# Fitting a Minibinder to a DUF2441 Protein

A surface that mixes greasy and charged groups poses a chemical problem: a binder must cover the hydrophobic side chains without stripping water from polar groups and leaving them unpaired. The target here, a DUF2441 domain-containing protein from the Rhizobium/Agrobacterium group, presented such a site across helix, strand and loop. The starting binder had 63 residues and met it with two helices and a trailing loop. All structures and binding outcomes described here were inferred by computation, and none was measured.

Target sequence: MAIFYHCAPVKLGVGSIIEPGNWGRVITIWAYRHNLYHREMVFEHVRQIMKPEAPSRMEALFACLSLDEARSYCAVEDQKSALIYECETLDDDANTYIAPLNAFSMKTVEYDMALQYWHAAFPLSEASTALTNFMGVGRVAYEVVTMSRLRVISPAIDPFG

Starting binder sequence: MTERQRIRRELREEVYEALTKLADYIYENFGDNDEVIELFLYLAMIILDLLWTTNPDDEDDED

Structure prediction before any mutation:
Amino acid sequence: MAIFYHCAPVKLGVGSIIEPGNWGRVITIWAYRHNLYHREMVFEHVRQIMKPEAPSRMEALFACLSLDEARSYCAVEDQKSALIYECETLDDDANTYIAPLNAFSMKTVEYDMALQYWHAAFPLSEASTALTNFMGVGRVAYEVVTMSRLRVISPAIDPFG
Amino acid sequence: MTERQRIRRELREEVYEALTKLADYIYENFGDNDEVIELFLYLAMIILDLLWTTNPDDEDDED
Repeated sequence: MAIFYHCAPVKLGVGSIIEPGNWGRVITIWAYRHNLYHREMVFEHVRQIMKPEAPSRMEALFACLSLDEARSYCAVEDQKSALIYECETLDDDANTYIAPLNAFSMKTVEYDMALQYWHAAFPLSEASTALTNFMGVGRVAYEVVTMSRLRVISPAIDPFG
Repeated sequence: MTERQRIRRELREEVYEALTKLADYIYENFGDNDEVIELFLYLAMIILDLLWTTNPDDEDDED
């Protein structure tokens, strides 16, 4: 069981169970009509080549490792009505990876972004102690990519307060 | 499958289909307007978050 911080634009009660795959469902509505779908298809292709053991972004749930990271994410992304929830994983053997958000800040083609993202991605099991050190000063922003369901264990947390 | 589970599955399918049709409309009429596209993505995210999140109290409510 792990604790993650999930950002969502909806009011959820304690005990709510969030299923993975929402981002993939959202972006698939647009399919070929949207640049983000094209980018996600490149990321999925690179995943299959470089890190096939990692979860697909099209099927996964996304979260942050700490409340501070979740708040920083909301501040940068100008998230309208975003709320933060402390969650616990329900599926202990679910595939869970940590991947670098700074790949999306590169001024380059999407293939290179995907290479950086998956190259630096690592399983949660490899990061428990070292991740505490990564969260120190000068850290690279990371996201959690998990196939686990999440259970909400806190009331909504204000992203700015 | 319980009746509540059947209704939830049917609602998920019907709403997803409706969102897909709305995406076609938005693309045809506002496809070069990034603000409209982002707003629709955000609205779709809200709707799908609610549909793919369950609360055990709703599943087990006997009162």

Each design was compared with the parent sequence, meaning the best binder up to that point. All swaps were in the binder, and target residues are labelled as such.

## 1. Position 24

Swapping D to V at position 24 left the design about level by the score, so the parent sequence was kept. D24, in the first helix, had formed a salt bridge with target R33, which valine only grazed. That charge pair appeared dispensable.

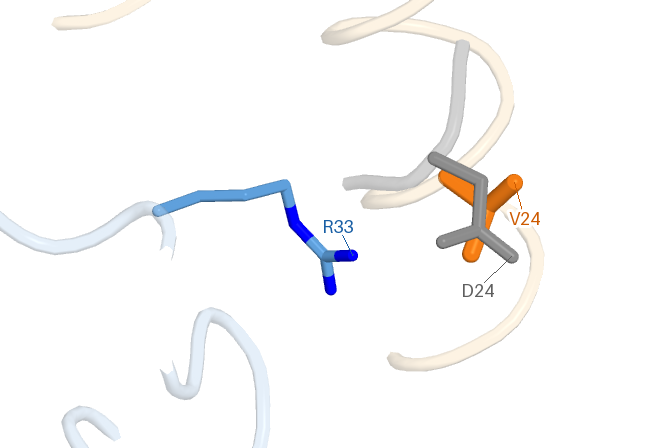
D to V at position 24 beside target R33, with the old side chain gray, the new one orange and target residues blue. Here and below, any dashes link polar atoms that lie close in one sampled model; only those that persist from model to model count as bonds in the text.

## 2. Position 42

With Y to D at position 42, the design came out neither ahead nor behind. Y42, in the second helix, had rested against target P9 and K80, whereas aspartate found no lasting partner. Binder N55 also lost its hydrogen bond to target S16, suggesting that neither interaction was essential.

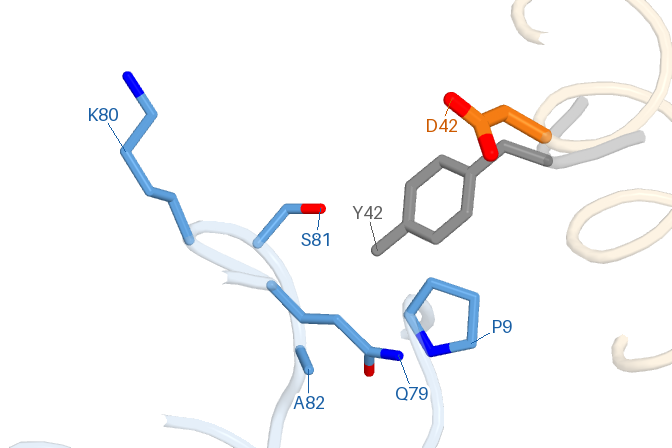
Y to D at position 42, with target P9, K80 and S81.

## 3. Position 12

The swap of R to M at position 12 was far inferior by the score. R12, in the first helix, had made a salt bridge with target E19, and neutral methionine made no stable contact. A positive charge probably suited this spot opposite the carboxylate.

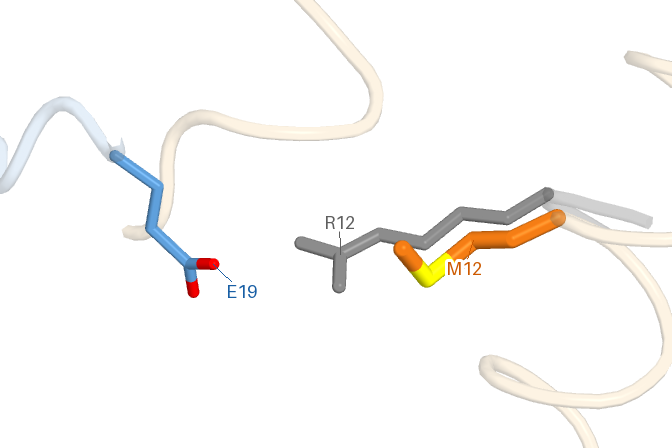
R to M at position 12, with target E19.

## 4. Positions 37, 42, 52 and 54

This design combined I to L at position 37, Y to R at position 42, W to F at position 52 and T to I at position 54. It came out behind in the prediction.

L37 still touched target W30, while R42 had no regular partner. F52 and I54 kept the backbone hydrogen bonds to target E19 and I17, respectively, but the smaller ring no longer packed against E19. Binder L41, T53 and P56 also lost their respective contacts with target W30, I18 and I17. These losses may have outweighed new contacts with target N22 and G15, though no single swap could be blamed.

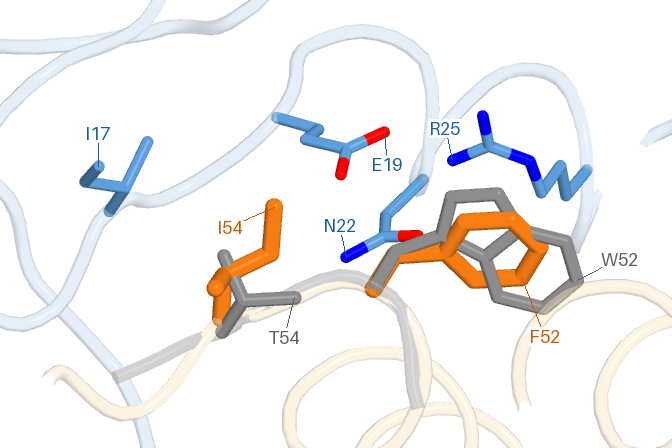
W to F at position 52 and T to I at position 54, with target I17, E19, N22 and R25.

## 5. Positions 24, 27, 37 and 40

Together, D to I at position 24, Y to F at position 27, I to T at position 37 and F to Y at position 40 roughly tied with the parent sequence. The salt bridge to target R33 disappeared, but F27 lay against target R33 and W30. T37 and Y40 both stayed on that tryptophan, although Y40 lost target I29. This patch seemed to accept some variety.

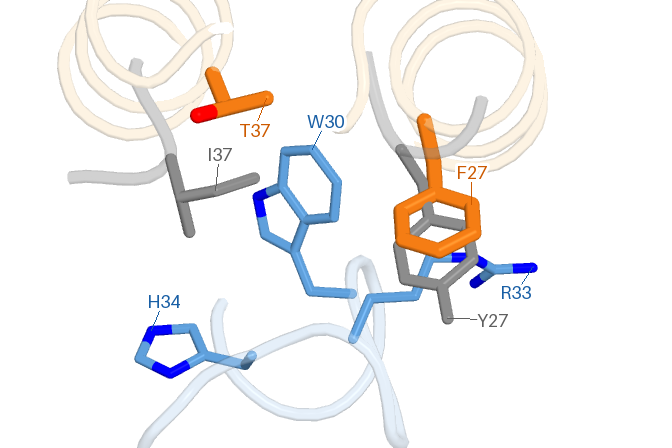
Y to F at position 27 and I to T at position 37, with target W30, R33 and H34.

## 6. Position 41

Changing L to G at position 41 put the design behind in the prediction. Leucine had packed against target W30, and glycine scarcely reached it. Binder F40 also lost target I29, and binder N55 its bond to target S16. Glycine probably left a gap, and its flexibility may have loosened the second helix.

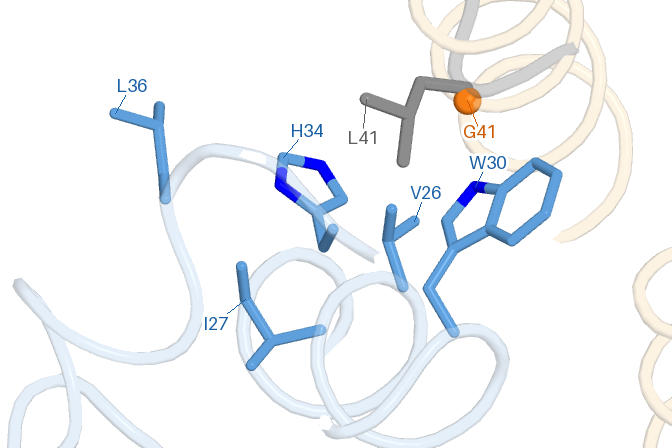
L to G at position 41, with target V26, W30 and H34.

## 7. Position 42

The score was essentially unmoved by Y to W at position 42. Tyrosine had leaned on target P9 and K80, while the larger ring only brushed target P9 and S81. Since aspartate had also been tolerated, this position probably contributed little.

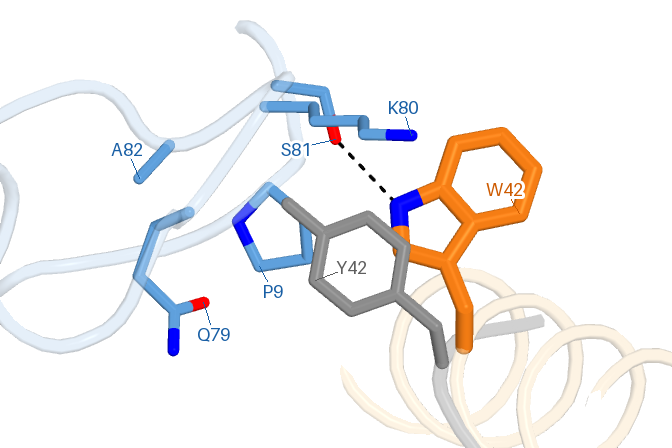
Y to W at position 42, with target P9, K80 and S81.

## 8. Positions 40, 41, 50 and 52

The swaps were F to Y at position 40, L to Y at position 41, L to M at position 50 and W to K at position 52. The design came out far behind in the prediction.

The original residues had covered target I29 and W30 at one end of the site and target V10, E19 and R25 toward the other. The variant could not be placed reliably on the target, so its contacts offered no explanation.

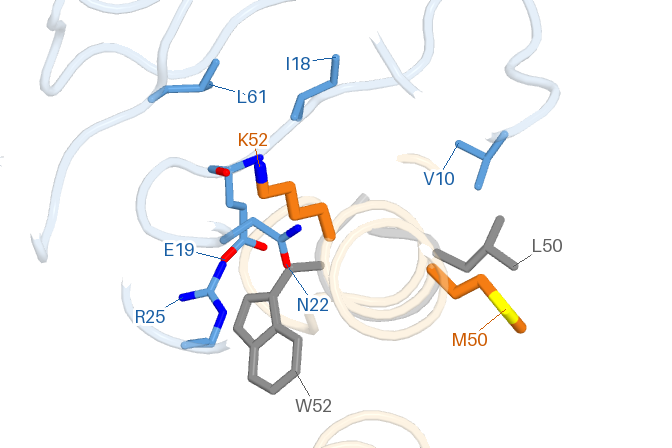
W to K at position 52 and L to M at position 50, overlaid on the parent's pose, with target V10, E19 and R25.

## 9. Positions 23, 45, 50 and 55

A design carrying A to Q at position 23, M to I at position 45, L to E at position 50 and N to R at position 55 was inferior by the score.

Q23 exchanged target W30 for contact with target I29 and a hydrogen bond to target R33. I45 kept target V26 and added target P9. In the loop, R55 bonded to the backbone of target K11 instead of to target S16. E50 stayed against target V10, where a charge beside a hydrophobic group may have been costly, but that swap was not tested alone.

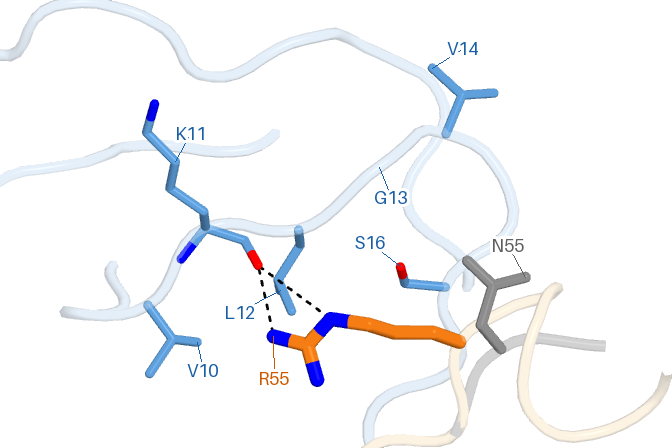
N to R at position 55, with target K11, L12 and S16.

## 10. Position 46

Swapping I to Y at position 46 made no appreciable difference to the prediction. Both side chains lay against target P9 and V10, so the ring apparently covered this nonpolar loop no better than isoleucine did.

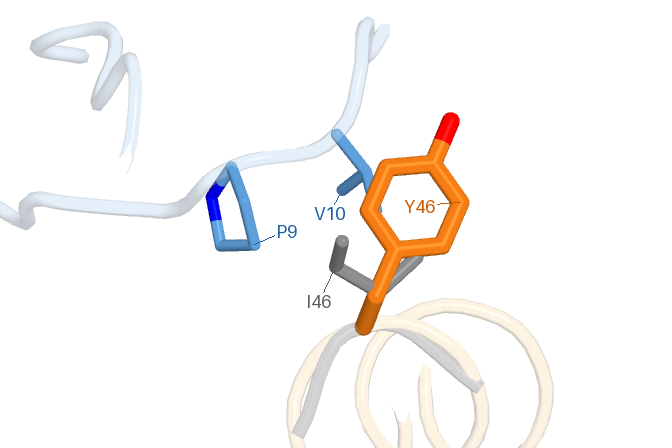
I to Y at position 46, with target P9 and V10.

## 11. Positions 12, 23, 48 and 52

Here R to M at position 12 was joined by A to P at position 23, L to D at position 48 and W to F at position 52. The result was far inferior by the score.

M12 again lacked the salt bridge to target E19, and F52 kept its backbone bond to that residue without packing against it. P23 touched target W30 and Y32, although proline tends to disrupt helices. Where leucine had rested on target R25 and V26, D48 gained a salt bridge to the arginine and a hydrogen bond to target N22. These bonds did not rescue the design, and the swap at position 12 had already caused a large drop alone.

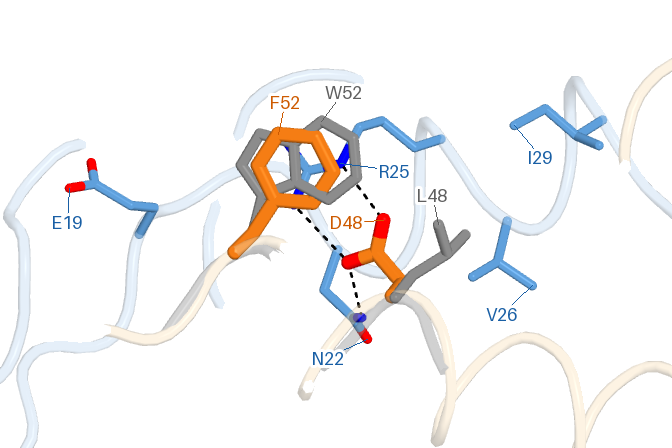
W to F at position 52 and L to D at position 48, with target E19, N22, R25 and V26.

## 12. Positions 16, 48, 49 and 52

Combining Y to E at position 16, L to I at position 48, D to W at position 49 and W to K at position 52 left the design behind in the prediction.

E16 formed a salt bridge with target R25 but gave up tyrosine's bond to that residue's backbone and its contact with target I29. I48 touched more of the target helix, and W49 reached target H6, A8 and P9. However, K52 brought a positive charge near target R25, and target E19 lost both its backbone bond to position 52 and its salt bridge to binder R12. Repulsion and these losses plausibly outweighed the added packing.

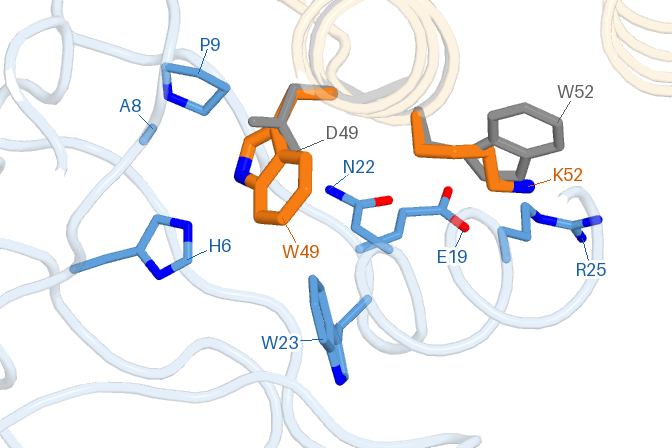
D to W at position 49 and W to K at position 52, with target H6, P9, E19, N22 and R25.

## 13. Position 49

With D to T at position 49, the design came out ahead in the prediction and became the parent sequence. Aspartate had touched target V10 and hydrogen-bonded to target N22. Threonine kept only the V10 contact, while binder M45 gained packing against target P9 and N22. A small neutral residue probably cost less to bury here than a carboxylate, even at the price of a hydrogen bond.

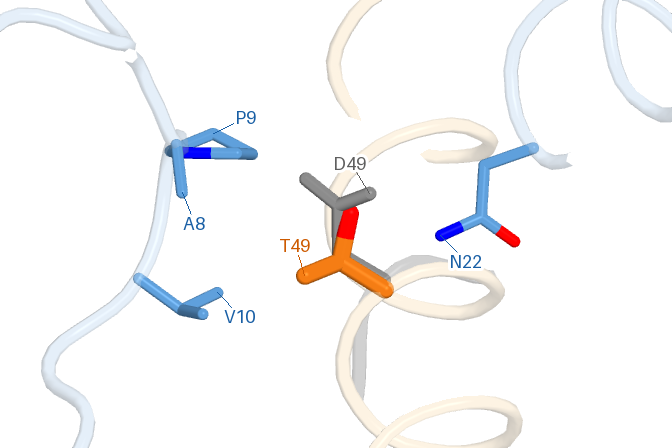
D to T at position 49, with target A8, P9, V10 and N22.

## 14. Position 41

On the parent sequence now carrying T49, L to I at position 41 finished about even by the score and was not retained. The side chain shifted from target W30 to target V26, and binder M45 lost target P9. Unlike glycine, isoleucine presumably supplied enough hydrophobic bulk.

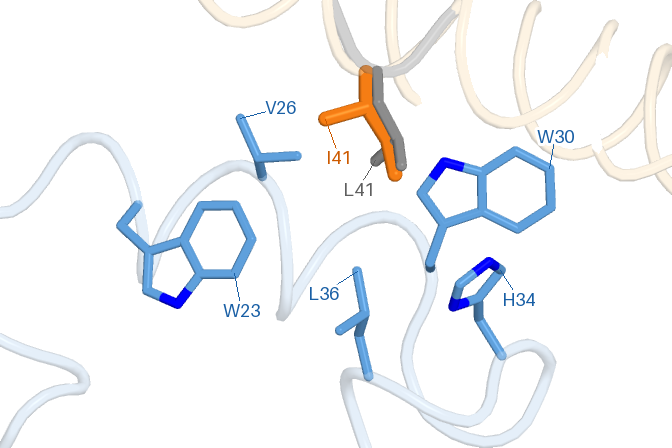
L to I at position 41, with target V26, W30 and H34.

## 15. Positions 37, 44, 48 and 63

This design carried I to L at position 37, A to W at position 44, L to W at position 48 and D to L at position 63. It was neither superior nor inferior by the score, and the parent sequence stood.

L37 stayed on target W30, and L63, like the aspartate before it, had no lasting contact. Both tryptophans spread over target V26 and I29, with W48 also meeting target N22 and R25. Meanwhile, binder R12 lost its salt bridge and binder Y16 its hold on target R25. The extra packing may have offset those losses.

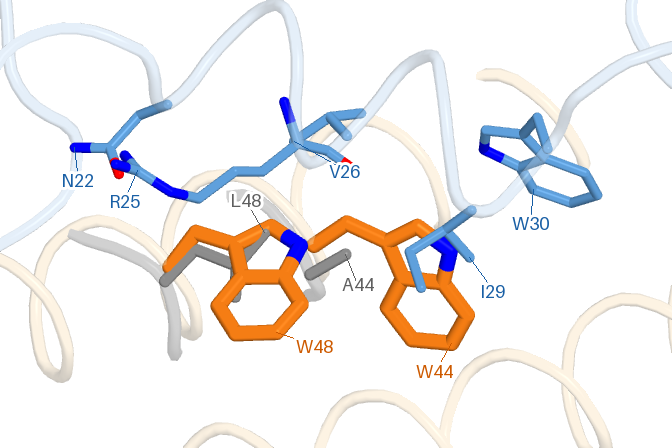
L to W at position 48 and A to W at position 44, with target N22, R25, V26 and I29.

## 16. Positions 23, 44, 52 and 62

The combination of A to V at position 23, A to S at position 44, W to Y at position 52 and E to Y at position 62 was superior by the score, and all four swaps were carried forward.

V23 packed against target I29 and W30, which alanine had only skimmed in the parent. S44 replaced a glancing contact with target V26 by a hydrogen bond to target W30. Y52 preserved the backbone bond to target E19 and the packing on target E19 and R25, while position 62 remained without a steady partner. Binder P56 gained target G15, but binder Y16 lost its bond to target R25, and binder I26 and F40 lost some packing. A closer fit around target W30 was a plausible cause of the gain, though no swap was isolated.

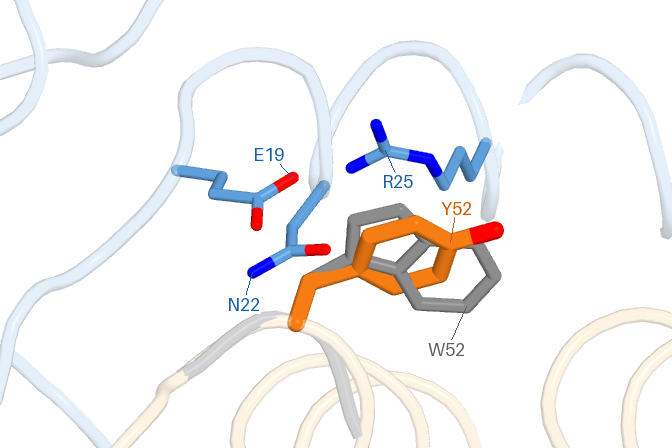
W to Y at position 52, with target E19, N22 and R25.

## The resulting binder

Design 16 was the best overall and came out far ahead of the start, with a confidently predicted interface. It differed from the starting binder by V23, S44, T49, Y52 and Y62.

Final binder sequence: MTERQRIRRELREEVYEALTKLVDYIYENFGDNDEVIELFLYLSMIILTLLYTTNPDDEDDYD

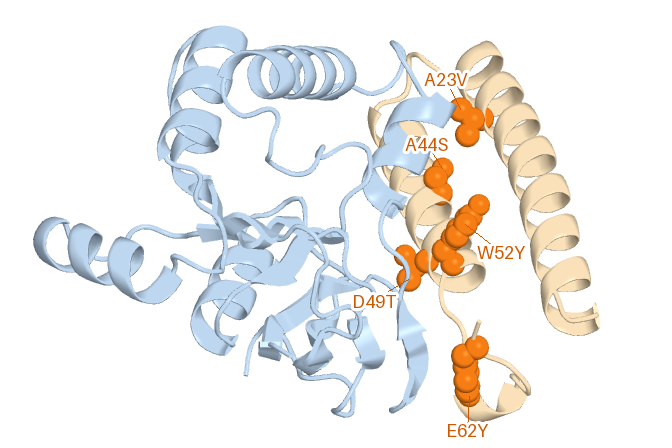
The final complex, with the target pale blue, the binder pale orange and side chains that differ from the start as orange spheres.

## What this target wants from a binder

The predictions favored hydrophobic cover for target V26, I29 and W30, supplied by binder Y16, L19, V23, I37, F40, L41, M45 and L48, with S44 adding a hydrogen bond. Beside target V10, they preferred small, neutral threonine to aspartate at position 49, the only gain traced to a single swap. Around target E19 and R25, they favored arginine at position 12 and tyrosine or tryptophan at position 52, with backbone hydrogen bonds from positions 52 and 54 to target E19 and I17. Positions 24, 42 and 46 tolerated the single swaps tried.

The predictions disfavored methionine at position 12 and glycine at position 41, where leucine or isoleucine served. Proline at position 23, glutamate at position 50, and lysine or phenylalanine at position 52 also looked worth avoiding, although each appeared only alongside other swaps. New salt bridges and broader packing did not improve predicted binding in designs that also gave up the interactions with target E19.